The binder covers a mostly helical surface of the fructose PTS transporter subunit IIA from the Terrabacteria group, where methionines and other nonpolar side chains lie beside histidines and charged residues.

Target sequence: MSGFVKADNVFVNQNAASRNDVLRFIADKAQEAGVTDNADAVYNAFLAREEMGETGMTDGFAVPHAKDAAIKDAAVFVFKNSTPLEWPSFDEKPVDVAIALLVPDGEAGTTHIKLLSKTAVLLMRDEFKSLLRGSNDQEVIAQAINEGISEE

Starting minibinder, 69 residues: REEMINAIEEMLKTPLGRTYVKIFAMAYNGEAREDDSNETTVKHYKQMPDKTLSIILRILTSEFEAANQ

Structure prediction before any mutation:
């Protein structure tokens, strides 16, 4: 599972206008990266999950996630916006950093919860959050997440 | 606090809930194991700060309900 997050899938200094714009952008990039042949299905899966409850965590971080048959392989995308966005969150603060999880449907059934749990735990660590906020280096960000979620 | 622990105990009563609860415990606590007894797993959650437990439970509840739809 090393290399889950590729540097090319880390997007910094973005200027999205809304949560849904972020989710659309990521779905389109997933198709460009070969993670899916159907960006619309991924986008709709993101939206469906958002309707079930908050994906915003705390301190301006969110973990939107999509589980869908159109997703070929588990993937992680990172999106850093230049301004905070309205995003339903546990602490009711706006979000400017999203760590998006894309998971195939129909395999083992536990991949999404494994990725989500590791990502959520990383976001409880001040050092990890400071690194993600303080860096615009795609490789540094990708490596930090890969190290955190690929430990077994 | 008791209500949150009761919710964890209720999830442990089903195969899917048990799987999710144990996976999250293992992600948080390096000493947590999948083959722990349910009582040991509950102890791992009892050791968490209230804020941590609240966040984890909100995630677990949302994901468990989504999986049952």
């Amino acid at each position: 599972m090393s290399g889950f997050v590729k540097a090319d899938n880390v997007f910094v200094n973005q200027n999205a206008a809304s949560r849904n714009d972020v989710l659309r952008f990521i779905a389109d990039k997933a198709q460009e990266a070969g993670v899916t042949d159907n960006a619309d299905a991924v986008y709709n899966a993101f939206l469906a999950r958002e309707e079930m409850g908050e994906t915003g965590m705390t301190d301006g971080f969110a973990v939107p996630h999509a589980k869908d048959a159109a997703i070929k392989d588990a993937a992680v995308f990172v999106f850093k916006n230049s301004t905070p966005l309205e995003w339903p969150s546990f602490d009711e603060k706006p979000v400017d950093v999203a760590i998006a999880l894309l998971v195939p449907d129909g395999e083992a059934g536990t991949t999404h919860i494994k990725l989500l749990s590791k990502t959520a735990v990383l976001l409880m660590r001040d050092e990890f959050k400071s690194l993600l906020r303080g860096s615009n280096d795609q490789e540094v960000i990708a490596q930090a997440i890969n190290e955190g979620i690929s430990e077994e | 606090r008791e209500e949150m622990i009761n919710a964890i105990e209720e999830m442990l009563k089903t195969p899917l809930g048990r799987t999710y609860v144990k996976i999250f415990a293992m992600a948080y606590n390096g000493e947590a194991r999948e083959d722990d007894s349910n009582e040991t797993t509950v102890k791992h959650y009892k050791q968490m700060p209230d804020k941590t437990l609240s966040i984890i439970l909100r995630i677990l509840t949302s994901e468990f309900e989504a999986a049952n739809q």

The binder meets this surface with helices 2 and 4. All structures and outcomes here are computed, so treat them as plausible estimates rather than measurements. Each mutant is made from and compared with the working design, the best so far.

## Mutant 1

Binder Ala27, in helix 2, rests against target Ser117 and Lys118. What does Ala27Leu do?

Result: It is strongly disfavored by the calculation, and no reliable binding mode emerges. Leucine probably needs more room than this spot offers.

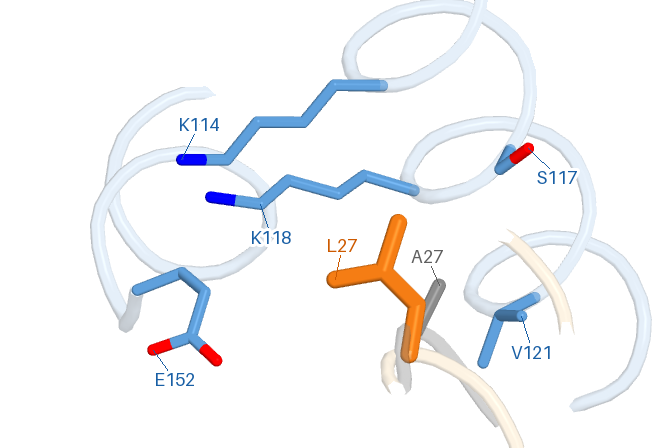
Ala27Leu, with the old side chain gray, the new one orange, and target residues including Ser117 and Lys118 blue. Only one of the repeated predictions is pictured each time, with dashes for its possible hydrogen bonds; a bond that most other predictions lack is treated as absent in the text.

## Mutant 2

In helix 4, binder Arg58 forms a salt bridge with target Glu54 and lies against target Phe90, hydrogen-bonding to its backbone. How does Arg58Lys compare?

Result: The calculation is indifferent, and arginine stays. Lysine keeps only the packing against Phe90, suggesting that the polar links add little.

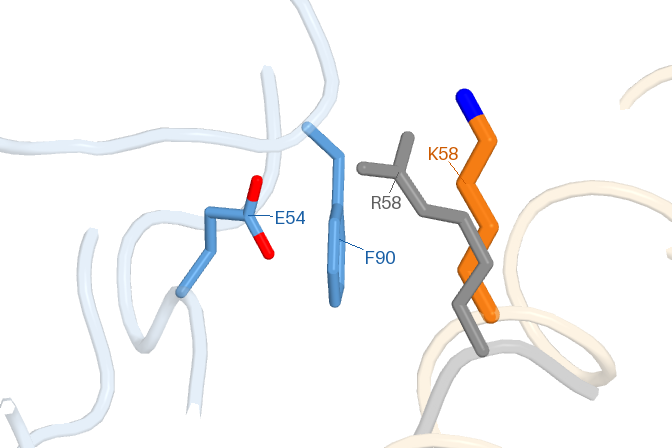
Arg58Lys beside target Glu54 and Phe90.

## Mutant 3

Binder Phe24, in helix 2, covers target Ser117 and Ala120. What follows from Phe24Asp?

Result: The calculation heavily disfavors it and cannot place the binder with confidence. Aspartate likely removes nonpolar packing while burying an unpaired charge.

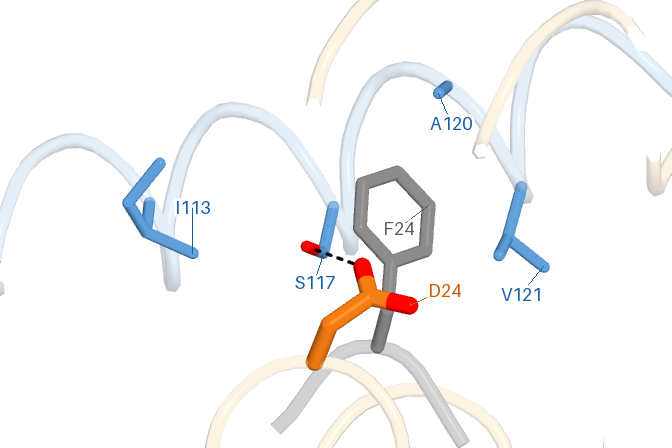
Phe24Asp near target Ile113, Ser117 and Ala120.

## Mutant 4

Binder Ser62, in helix 4, hydrogen-bonds to target Arg49. How does Ser62Ile fare?

Result: It is favored by the calculation and joins the working design. Isoleucine gives up the hydrogen bond and meets target Met52, Gly53 and Phe90. Covering this nonpolar patch appears to be worth more.

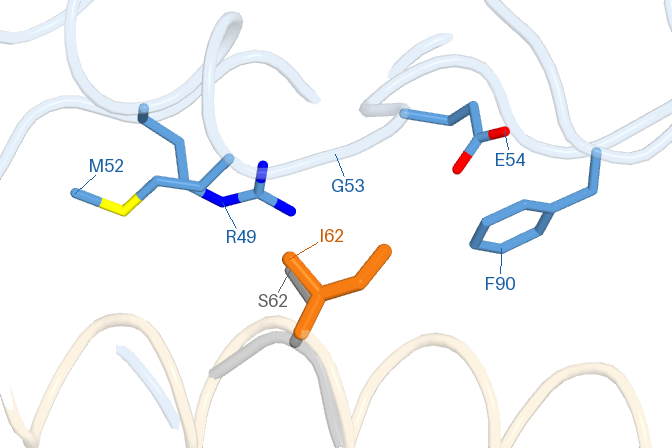
Ser62Ile among target Arg49, Met52, Gly53 and Phe90.

## Mutant 5

Binder Ile23, in helix 2, touches target Thr110, Ile113 and Lys114; binder Ala27 faces target Ser117, and binder Arg58 pairs with target Glu54. What if Ile23Tyr, Ala27Gln and Arg58Ile come together?

Result: The trio is strongly disfavored, with no dependable complex predicted. Two larger side chains may crowd helix 2 against the target, though no single mutation can be blamed.

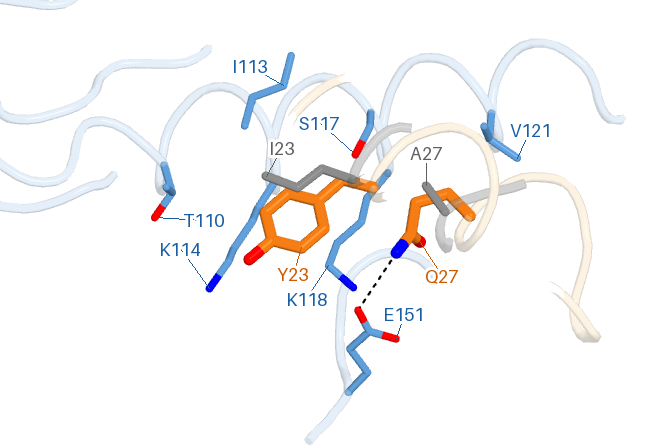
Ile23Tyr and Ala27Gln along target Thr110, Ile113, Lys114 and Ser117.

## Mutant 6

Binder Tyr20 in helix 2 leans on target Ile113, while Arg58 and Ala66 in helix 4 meet target Glu54 and Met52, respectively. What comes of Tyr20Ile, Arg58Lys and Ala66Leu?

Result: The calculation disfavors them. Ile20 and Leu66 keep the same partners, Lys58 drops its polar links, and binder Phe24 and Glu63 lose packing against target Ala120 and His65. Since Arg58Lys alone changes little, suspicion falls on the other two or the combination.

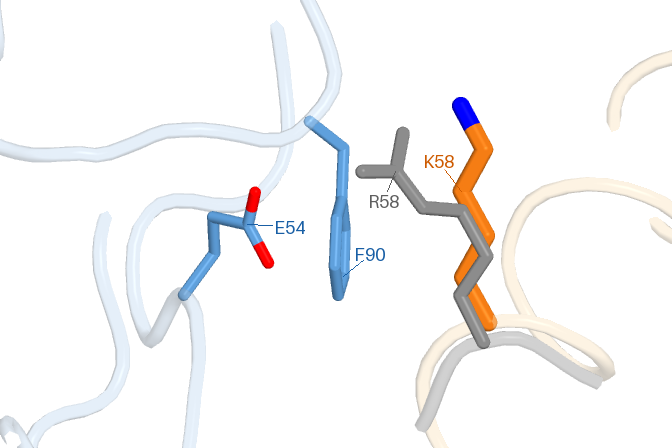
Arg58Lys with target Glu54 and Phe90.

## Mutant 7

Binder Glu63, in helix 4, forms a salt bridge with target Arg49, hydrogen-bonds to target His65, and touches target Ile113 and Leu116. What about Glu63Tyr?

Result: This mutant is disfavored. Tyrosine hydrogen-bonds to both Arg49 and His65 and reaches target Met52, which binder Ala66 no longer touches. Neutral hydrogen bonds apparently cannot replace the charge pair.

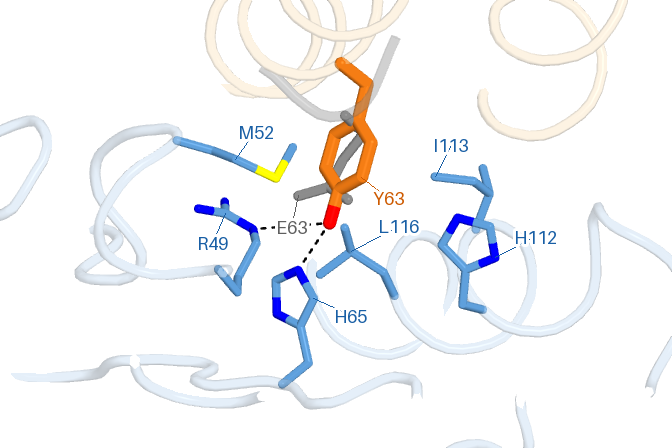
Glu63Tyr amid target Arg49, Met52 and His65.

## Mutant 8

Binder Ile55, in helix 4, contacts target Phe90 and Met124. Binder Ala27 still faces target Ser117 and Lys118, and binder Arg58 target Glu54. Where do Ala27Gln, Ile55Met and Arg58Tyr lead?

Result: The calculation disfavors them by a wide margin. Gln27 and Met55 retain their neighbors, Tyr58 trades the salt bridge for a hydrogen bond, and binder Ile59 loses target Phe90. Crowding at position 27 would fit the earlier mutants, but is not isolated here.

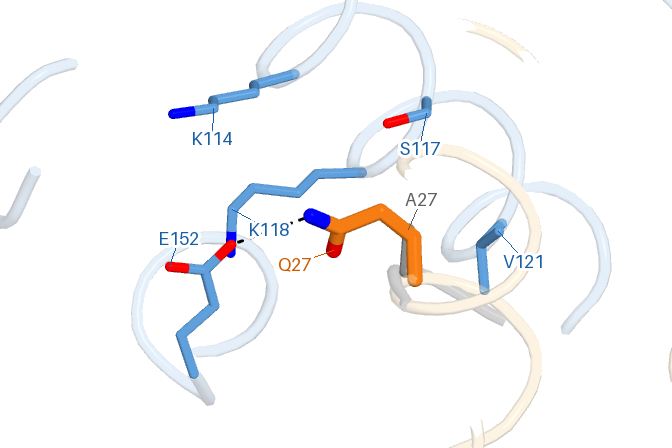
Ala27Gln opposite target Ser117 and Lys118.

## Mutant 9

Near the end of helix 4, binder Ala66 touches only target Met52. What happens with Ala66Trp?

Result: Tryptophan is favored and carried forward. It spreads across target Arg49, Met52, His65 and Lys67, so the gain probably comes from surface that alanine cannot reach.

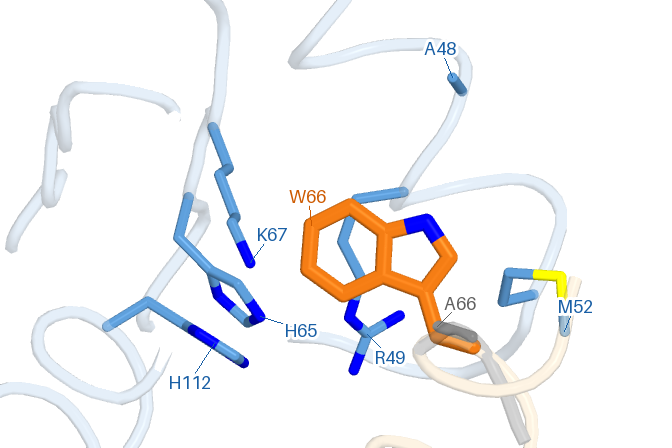
Ala66Trp with target Arg49, Met52, His65 and Lys67.

## Mutant 10

Binder Thr52, early in helix 4, sits against target Met124. Does Thr52Asp matter?

Result: It is neither favored nor disfavored, so the working design is unchanged. Aspartate also touches Met124, perhaps with its charge left in water.

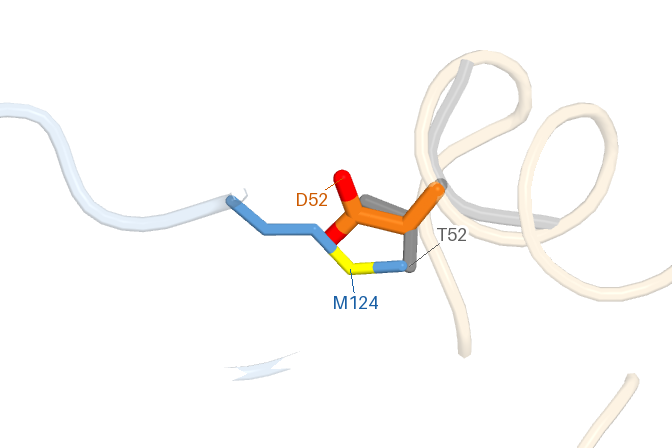
Thr52Asp beside target Met124.

## Mutant 11

Binder Ile62 covers target Met52, Gly53 and Phe90, and binder Glu65 just grazes Met52. Binder Glu63 engages target Arg49, His65 and now His112. How do Ile62Leu, Glu63Trp and Glu65Asp fare?

Result: Together they are strongly disfavored. Leu62 loses Met52, Asp65 stays marginal, and Trp63 lies against target Leu116, Ser117 and Ala120. Losing the polar network at position 63 is a likely contributor.

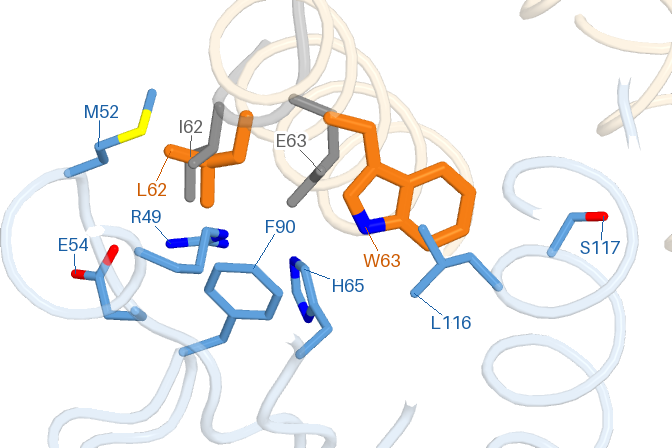
Glu63Trp and Ile62Leu among target Arg49, Met52, Phe90 and Leu116.

## Mutant 12

Binder Phe24 lies over target Ser117 and Ala120, while binder Ile55 and Arg58 share target Phe90. What would you expect from Phe24Gln, Ile55Leu and Arg58Ile?

Result: The calculation sharply disfavors the set and settles on no trustworthy arrangement. A polar residue at position 24 again looks costly, although the other mutations may contribute.

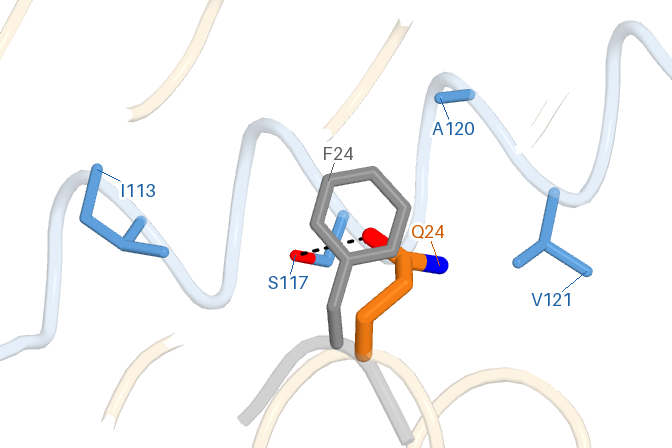
Phe24Gln near target Ser117 and Ala120.

## Mutant 13

Binder Glu63 reaches target Arg49, His65 and His112 while touching target Ile113 and Leu116. What does Glu63Asp, with the same charge on a shorter side chain, do?

Result: It is disfavored by the calculation. The salt bridge and hydrogen bonds survive, but contact with Ile113 goes, and binder Ile62 leaves target Phe90. The interface seemingly adjusts to the shorter reach at the expense of packing.

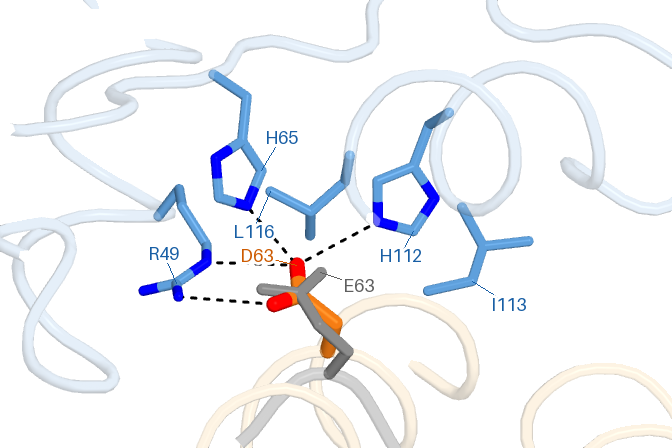
Glu63Asp with target Arg49, His65, His112 and Ile113.

## Mutant 14

Binder Ile59, in helix 4, nestles among target Met57, Phe90 and Leu116. Binder Tyr20 touches target Ile113, and binder Trp66 covers the patch around target Met52. What of Tyr20Met, Ile59Tyr and Trp66Ala?

Result: The combination is disfavored. Met20 keeps Ile113, and Tyr59 adds target Ala120 and a hydrogen bond to the backbone of target Thr55, but Ala66 retains only Met52. Removing the tryptophan could explain the loss, leaving the other effects uncertain.

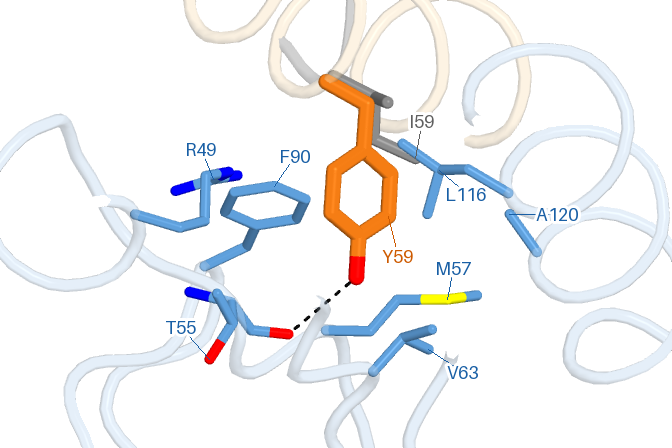
Ile59Tyr among target Thr55, Met57, Phe90 and Leu116.

## Mutant 15

Binder Gly30, in a loop, and Phe64, in helix 4, have no lasting contact with the target; binder Thr52 touches target Met124. What do Gly30Pro, Thr52Asp and Phe64Leu bring?

Result: The calculation favors them, and all three enter the working design. Asp52 still touches Met124 and the others remain off the interface, so contacts do not explain the gain. Since Thr52Asp alone makes little difference, an effect on the binder's own fold is possible.

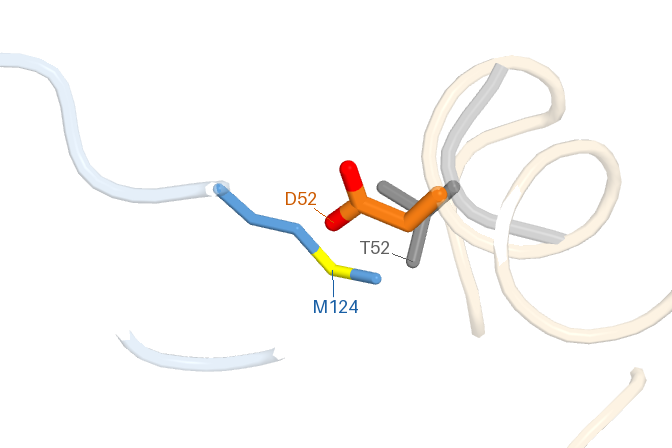
Thr52Asp next to target Met124.

## Mutant 16

Binder Asp52 meets target Met124, while binder Ile59 and Ile62 share target Phe90, with Ile62 also covering target Met52 and Gly53. How do Asp52Glu, Ile59Val and Ile62Val compare?

Result: They are disfavored. Glu52 and Val59 keep their partners, but Val62 reaches only Gly53, and binder Ile55 loses Phe90. The smaller valines probably leave this nonpolar region underfilled.

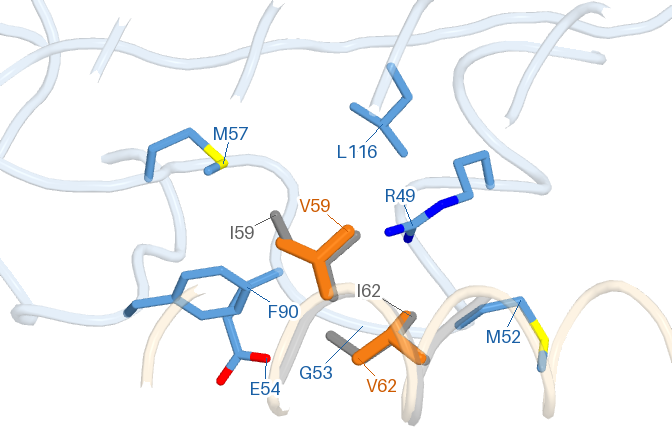
Ile59Val and Ile62Val around target Met52, Gly53, Met57 and Phe90.

## Mutant 17

Binder Glu63 combines polar bonds to target Arg49, His65 and His112 with packing against target Ile113 and Leu116. What does Glu63Ile do?

Result: Isoleucine is strongly disfavored by the calculation. It touches target Ile113, Leu116 and Ser117, but the binder shifts and its Ile23 loses hold of the target. The glutamate's polar bonds presumably help set the binder's position.

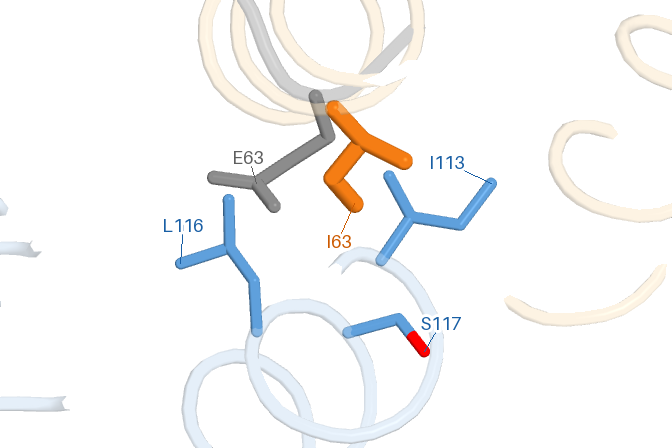
Glu63Ile near target Ile113, Leu116 and Ser117, with the old binder laid onto the new pose.

## What this target wants

The best design overall carries Gly30Pro, Thr52Asp, Ser62Ile, Phe64Leu and Ala66Trp, and the calculation strongly favors it over the start, with a confidently predicted interface.

Final sequence: REEMINAIEEMLKTPLGRTYVKIFAMAYNPEAREDDSNETTVKHYKQMPDKDLSIILRILTIELEWANQ

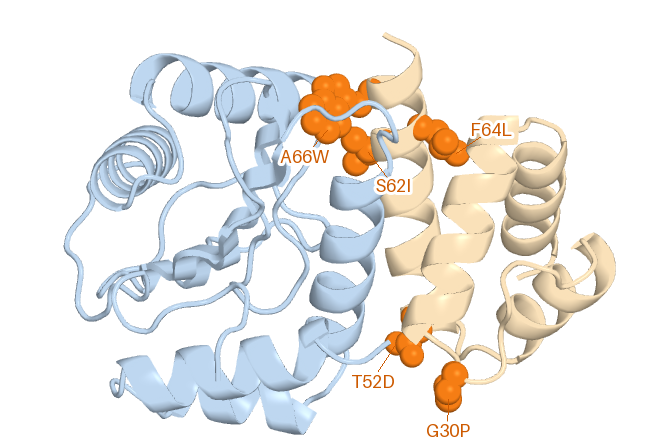
The final complex, with the target pale blue, the binder pale orange, and side chains that differ from the start as orange spheres.

On binder helix 4, the predictions favor glutamate at 63, with the charge and reach to engage target Arg49, His65 and His112. Around it they favor nonpolar bulk: isoleucine at 62 against target Met52 and Phe90, and tryptophan at 66 across target Arg49, Met52 and His65. Binder Ile55 and Ile59 extend this packing, though neither is varied alone. Binder position 58 tolerates lysine, and 52 aspartate.

On helix 2, the predictions favor phenylalanine at 24 and a small alanine at 27, both facing target Ser117, alongside binder Tyr20 and Ile23 on target Ile113. They argue against bulk at 27, polar residues at 24, smaller side chains at 62 and 66, and any shortening or neutralizing of Glu63.